Minibinder variants against a bacterial YCII-related domain-containing protein

The starting design is a largely helical minibinder of 65 residues, and the prediction cannot settle where it sits on its target, a bacterial YCII-related domain-containing protein. All structures and binding changes here are computed rather than measured, reflecting how a prediction judges each variant's interface.

Target sequence: MKSIFIFILLLSVCLTYGQTKDTINLNPNYDQSLADKLGGDDYGMKSYFLVILKTGTNTTTDRELISQSFRGHLYNIDKLVREGKLIVVGPLGENTMNYRGIFILNNIKTIEEAKELLLSDPAIKNSFLDYDVISWYGSAALPEYLPYSDKIWKLKP

Starting binder sequence: DSLMMFRWMSQDFIRKFLQTIYNILKKRGNDEDAAAVQAVLDDPGLTEYQFKVKSFKHIQENNNQ

This is the structural model for those sequences.
């Protein structure tokens, strides 16, 4: 009888201690359904691919090829955005590293898949742009800005 | 073609594009427009944005010629 009460009391303390520690570390605003929908881990984060676009090796002055390649670059961006694969995109300002812009790719499983997507870009295919692909750990909520972003542009690029 | 396309290009690449336009204008005898292109190439006071805007205008004008 006395040993059963001590065991029950110790078990209650362990459960209370574990419950108190978990409660202190919990986000009171946590929404499990939303976290699951967005694919967030316990920290609300997920893996993406960061693409760093760079000046490529093609130095041709063929005006039509240049124009077609960069027009196709903008078209490929629009296509990947519509497909939900490209969630952050933009050119960089002039810099000494020859970095031209960034992409953040969503729902892409491997670097090989990312490279395959990038080869559809005529500016990359024709070597006007080159790239590096690096995994990036960011908020799983990152794509949630896109509906607001779509409401604020006046002119299509 | 749009100004956005130029934001993905380096200034060095755009300078080569402008040099090609300059050479075409000189070959056609259009010294006035060639001088306007050279003024953009030579202006050390242009910000990156100003350089790209002015370069785009010259390239647009020469796509119609």
């Amino acid at each position: 009888m006395k040993s059963i009460f001590i065991f029950i009391l110790l078990l209650s303390v362990c459960l209370t201690y574990g419950q108190t520690k978990d409660t202190i570390n919990l986000n009171p605003n946590y929404d499990q359904s939303l976290a699951d929908k967005l694919g967030g881990d316990d920290y609300g984060m997920k893996s993406y691919f960061l693409v760093i676009l760079k000046t490529g090796t093609n130095t041709t002055t063929d005006r039509e090829l240049i124009s077609q390649s960069f027009r196709g670059h903008l078209y490929n961006i629009d296509k990947l955005v519509r497909e939900g694969k490209l969630i952050v995109v933009g050119p960089l300002g002039e810099n000494t590293m020859n970095y031209r812009g960034i992409f953040i790719l969503n729902n892409i499983k491997t670097i090989e898949e990312a490279k395959e997507l990038l080869l559809s870009d005529p500016a990359i295919k024709n070597s006007f742009l080159d790239y590096d692909v690096i995994s990036w750990y960011g908020s799983a909520a990152l794509p949630e800005y896109l509906p607001y972003s779509d409401k604020i542009w006046k002119l299509k690029p | 073609d749009s100004l956005m396309m130029f934001r993905w290009m380096s200034q060095d690449f755009i300078r080569k594009f402008l040099q090609t336009i300059y050479n075409i204008l000189k070959k056609r005898g259009n010294d006035e427009d060639a001088a306007a292109v050279q003024a953009v190439l030579d202006d050390p006071g242009l910000t990156e944005y100003q350089f790209k805007v002015k370069s785009f205008k010259h390239i647009q004008e020469n796509n119609n010629q």

Each candidate is built on the baseline, the best design so far, and compared with it. Target residues are marked as such, and all others belong to the binder.

1. E48->W, in helix 4, is predicted to weaken binding. It trades an acid for a large aromatic ring, which could add nonpolar contact if it found a surface to lie against. Neither version has a reliable placement, so contacts cannot explain the loss. The starting design remains the baseline.

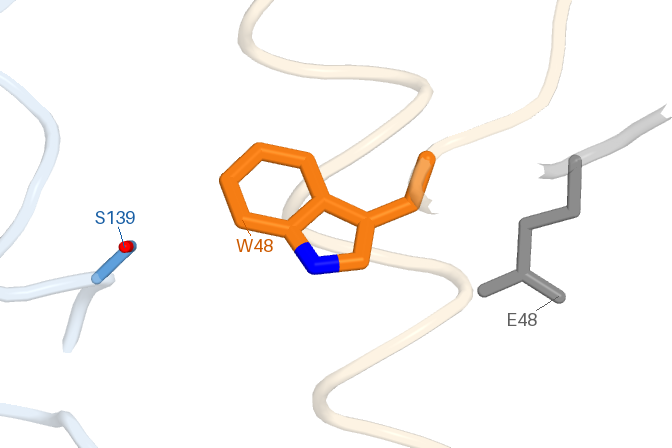
E48->W near target S139, with the old binder laid onto the new pose, the old side chain in gray, the new one in orange and the target's residue in blue. In every panel, a dashed line is a polar contact in that particular model; the text counts only contacts that most of the models share.

2. D1->E at the N-terminus and W8->L in helix 1 together come out behind in the prediction. The first lengthens an acid by one carbon, and the second replaces a broad ring with a smaller, branched side chain. The binder's position stays uncertain and the two effects cannot be separated. Neither edit is kept.

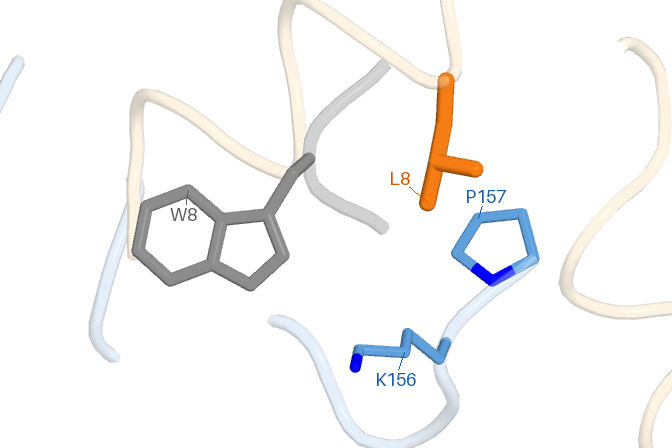
W8->L with target K156 and P157, the old binder laid onto the new pose.

3. F13->E, in helix 2, is predicted to strengthen binding. The binder, previously unsettled, now takes a defined position in which E13 rests against target F70 and forms a salt bridge with target R100. Glutamate plausibly suits this spot because its carbon stem can meet the ring while its charged tip pairs with the arginine, a pairing phenylalanine cannot offer. This becomes the baseline.

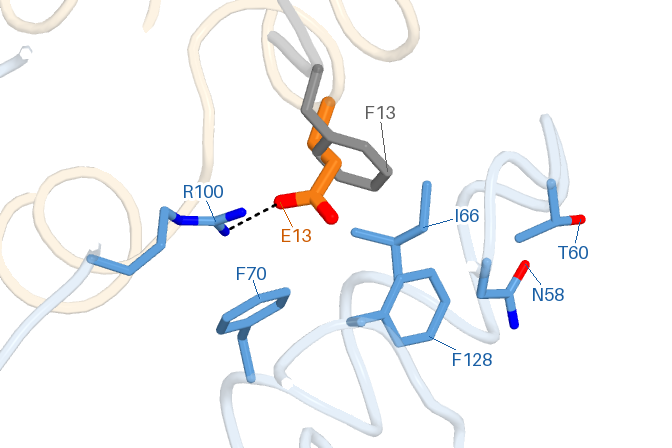
F13->E among target residues including I66, F70, R100 and F128.

4. D1->Q leaves predicted binding about the same. At the binder's N-terminus, D1 has a hydrogen bond to target S67 and a salt bridge with target R71. Neutral glutamine keeps the hydrogen bond and gives up the charge pair, which suggests that this salt bridge adds little. The baseline keeps D1.

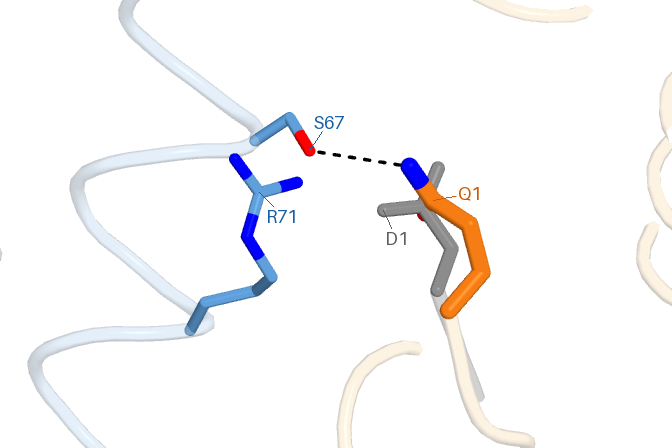
D1->Q beside target S67 and R71.

5. With M5->L in helix 1 and S10->I in the following loop, the candidate is expected to be a much weaker binder. In the baseline, M5 lies against target F70 and S10 grazes target R100; after the edits, the binder has no dependable placement. Branched leucine may fit the ring less well than flexible methionine, or isoleucine may crowd the loop, but neither is tested alone. Both are dropped.

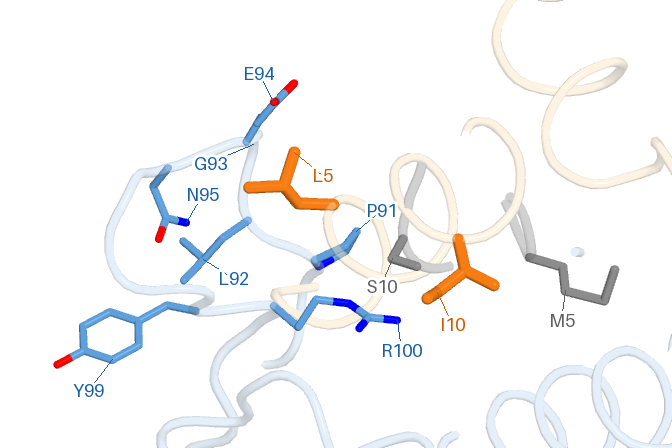
M5->L and S10->I, with the variant laid onto the earlier pose and target residues including P91, E94 and R100.

6. S2->E, in the N-terminal loop, comes out far behind in the prediction. The small serine only brushes target L74 and P157, yet with glutamate there the whole binding arrangement becomes uncertain. A longer, charged side chain may be poorly accommodated beside these two nonpolar residues. S2 stays.

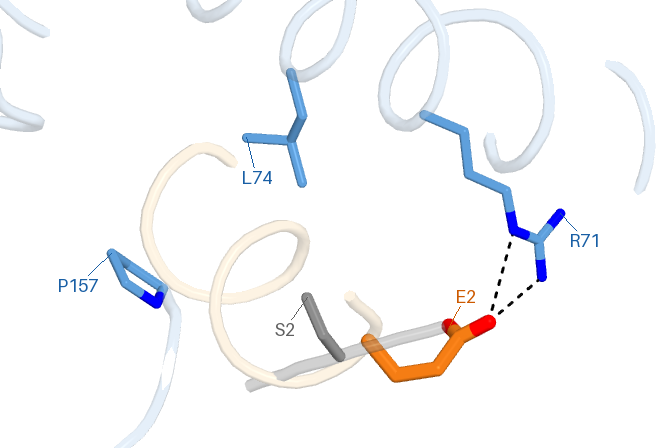
S2->E with target R71, L74 and P157.

7. S2->D is predicted to weaken binding. Serine's light contact with target L74 and P157 again gives way to an unsettled complex. Since both acids lose, negative charge looks unwelcome here even with target R71 nearby, and the milder loss with aspartate could reflect its shorter reach. The baseline is unchanged.

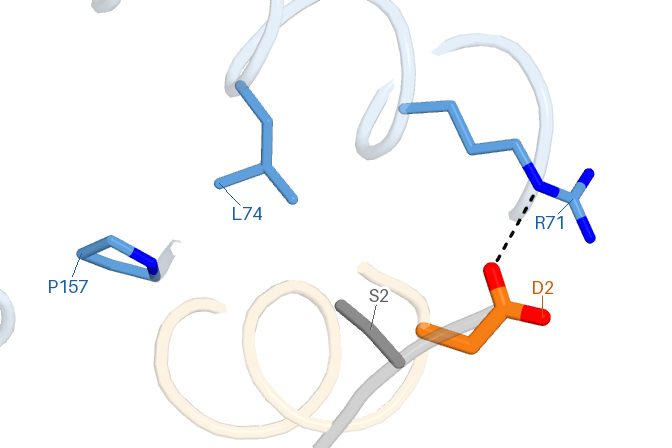
S2->D with target R71, L74 and P157.

8. E48->Y, in helix 4, comes out about level in the prediction. E48 sits against the target loop at G93 and E94 and hydrogen-bonds to the backbone of target E94, but it also brings two negative charges close together. Tyrosine keeps the packing while shedding both the hydrogen bond and the repulsion, so the changes may cancel. E48 is retained.

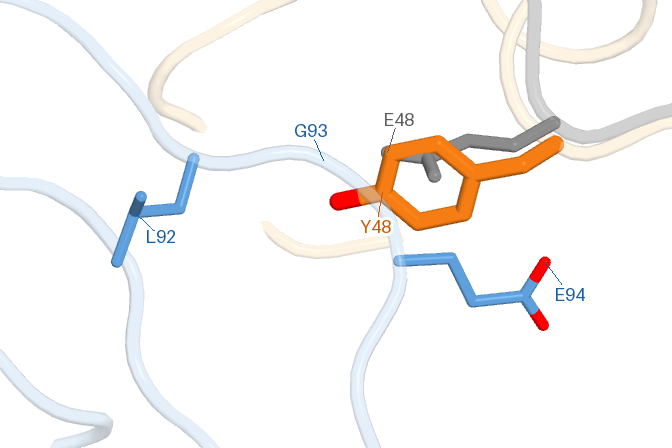
E48->Y beside target L92, G93 and E94.

9. F17->V and T20->S, both in helix 2, come out ahead in the prediction. F17 spans target R63, I66 and S67, whereas the smaller valine meets only target R63, which position 20 touches both before and after. Elsewhere, M5 gains contact with target L74 and K16 with target I66, while D1 loses its hydrogen bond to target S67. Less bulk may let the binder settle better along the target helix, though neither edit can take the credit alone. Both enter the baseline.

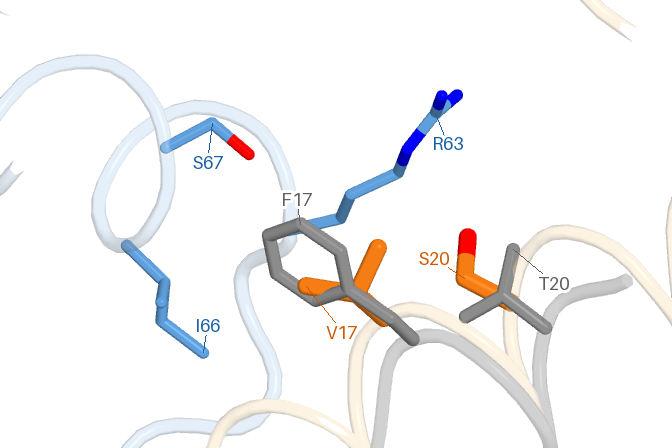
F17->V and T20->S facing target R63, I66 and S67.

10. E48->K is predicted to weaken binding sharply. A positive charge might seem a natural partner for target E94, but the lysine only skims target L92. The packing against target G93 and E94 and the backbone hydrogen bond disappear, and Q11 also loses its hydrogen bond to target E94. Because tyrosine keeps the packing and is tolerated, contact with this loop probably matters more than charge matching. The edit is not kept.

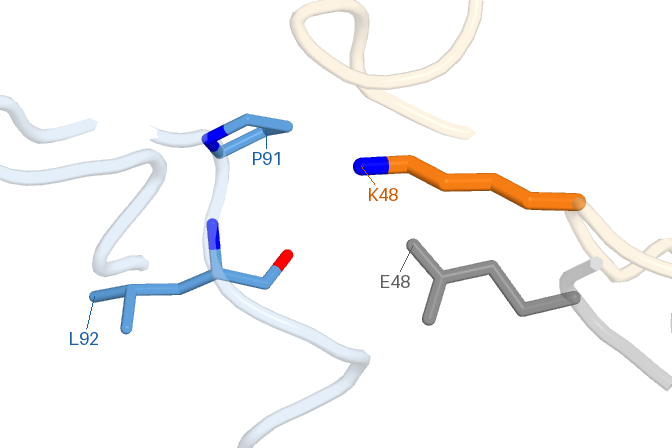
E48->K with target P91 and L92, the old binder laid onto the new pose.

11. W8->F, in helix 1, is expected to give a much weaker binder. W8 fills a largely nonpolar pocket made by target L53, F70, H73, I77, V89, G90, P91, G101 and F103, and has a backbone hydrogen bond to target R100. With phenylalanine, the prediction no longer places the binder reliably. Aromatic character alone seems insufficient, probably because one ring cannot fill the space taken by tryptophan's two. W8 stays.

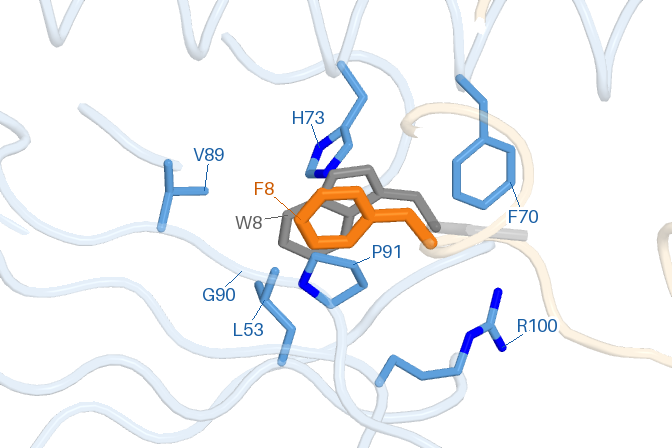
W8->F among target residues including L53, F70, H73, V89 and P91.

12. W8->I in helix 1, combined with Q11->K in helix 2, falls far behind in the prediction. The edits remove the pocket-filling ring and the glutamine that hydrogen-bonds to target E94, and no clear docking position remains. The phenylalanine result makes an underfilled pocket a likely cause, although the lysine may contribute. Neither edit is carried forward.

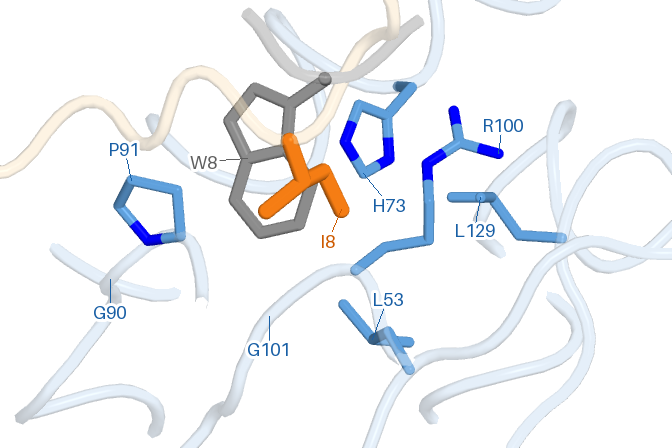
W8->I among target residues including L53, H73, P91 and R100.

13. K16->T, in helix 2, is predicted to weaken binding greatly. The long lysine hydrogen-bonds to the backbone of target T59 and T60 and lies along target T60, T61 and I66. Threonine instead hydrogen-bonds to target R63 and touches target R63, I66 and S67, and the binder shifts. L3 picks up target P157, M5 reaches target I77 and W8 gains a hydrogen bond to target H73. In exchange, D1 loses its salt bridge with target R71, M4 leaves target L74 and M5 leaves target F70. The new contacts apparently do not make up for the lost hold on the target loop and the displaced helix 1. The baseline keeps K16.

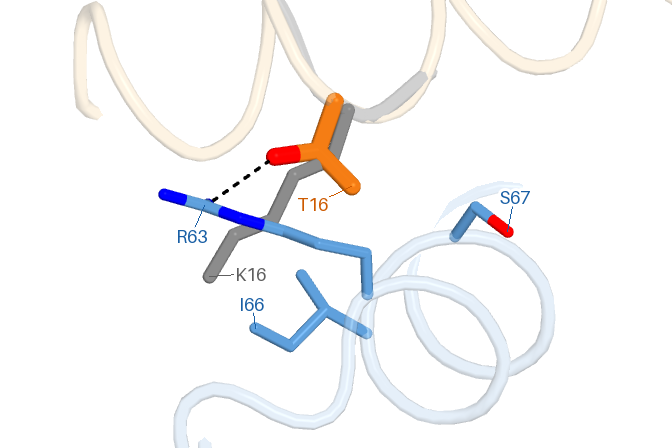
K16->T with target R63, I66 and S67, the old binder laid onto the new pose.

14. H58->A, in helix 4, is expected to make a stronger binder. Neither side chain touches the target consistently, so contacts do not explain the gain. Alanine favors helices and may steady the binder's own fold, but that is only a possibility. The edit joins the baseline.

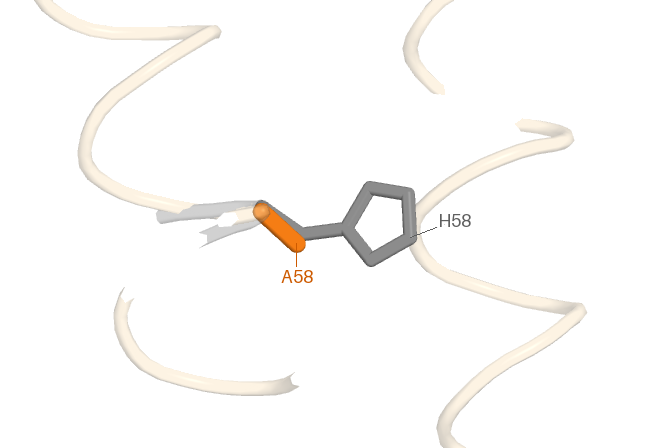
H58->A, with no target residue close enough to be drawn.

15. I21->R, in helix 2, makes little difference to predicted binding. I21 leans on target R63, whereas the new arginine finds no lasting partner on the target. Two other contacts of the current baseline also go, R7 with target P91 and V17 with target I66. These contacts appear to be minor ones. I21 is retained.

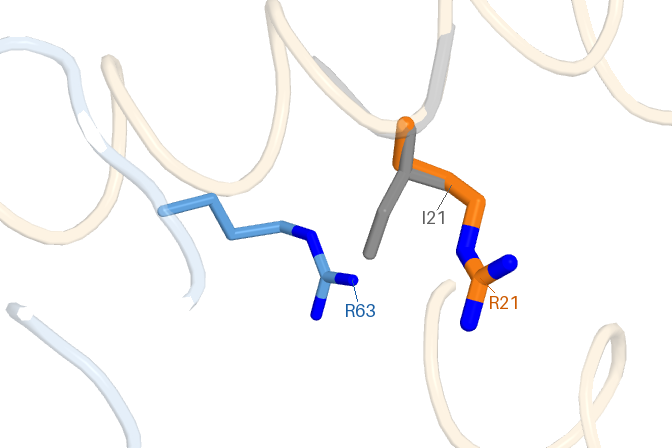
I21->R near target R63.

16. I59->Y, in helix 4, comes out ahead in the prediction. Isoleucine makes no consistent contact, while the longer tyrosine just reaches target S67 and R71. S2 now rests against target P157 and the binder's N63 hydrogen-bonds to target R63, while R7 loses contact with target P91. Tyrosine's hydroxyl is compatible with this polar patch, but its contact is so light that the benefit may come from the adjustments elsewhere. The edit is kept.

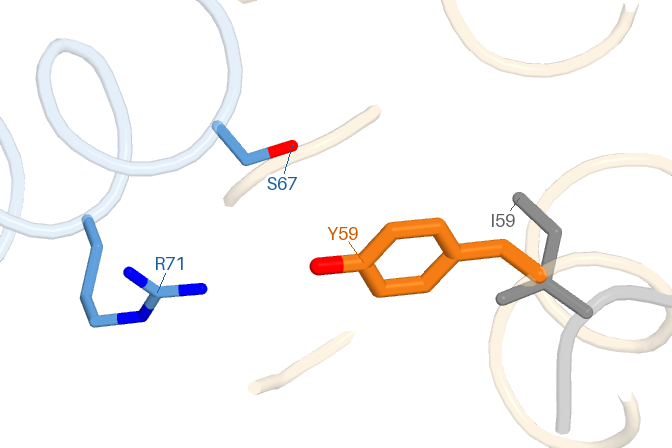
I59->Y near target S67 and R71.

The best design overall is candidate 16, which carries F13->E, F17->V, T20->S, H58->A and I59->Y. It is expected to be a much stronger binder than the start, and its interface is predicted with confidence.

Final binder sequence: DSLMMFRWMSQDEIRKVLQSIYNILKKRGNDEDAAAVQAVLDDPGLTEYQFKVKSFKAYQENNNQ

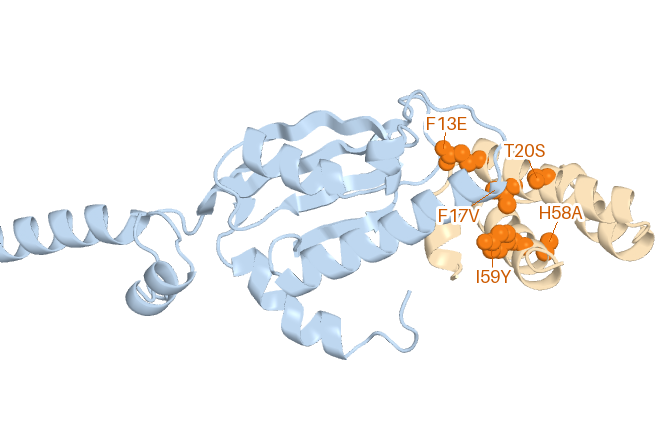
The whole final complex, with the target in pale blue, the binder in pale orange and the side chains that differ from the start as orange spheres.

Against this target, the predictions favor a tryptophan at binder position 8, seated in the pocket between the target helix bearing F70, H73 and I77 and the neighboring strands. Methionines at 4, 5 and 9 extend the nonpolar contact over target F70 and L74, though none is tested alone. In helix 2, they favor glutamate at 13 to pair with target R100 and a long lysine at 16 to reach the target backbone at T59. The smaller valine and serine at 17 and 20 are preferred as a pair opposite target R63.

In helix 4, position 48 does best with a side chain that lies against target G93 and E94, as glutamate and tyrosine both do. Alanine at 58 and tyrosine at 59 are favored despite little or no direct contact, while positions 1 and 21 tolerate glutamine and arginine, respectively. The predictions argue against a smaller residue at 8, an acid at 2, threonine at 16, lysine at 48, and leucine at 5 combined with isoleucine at 10.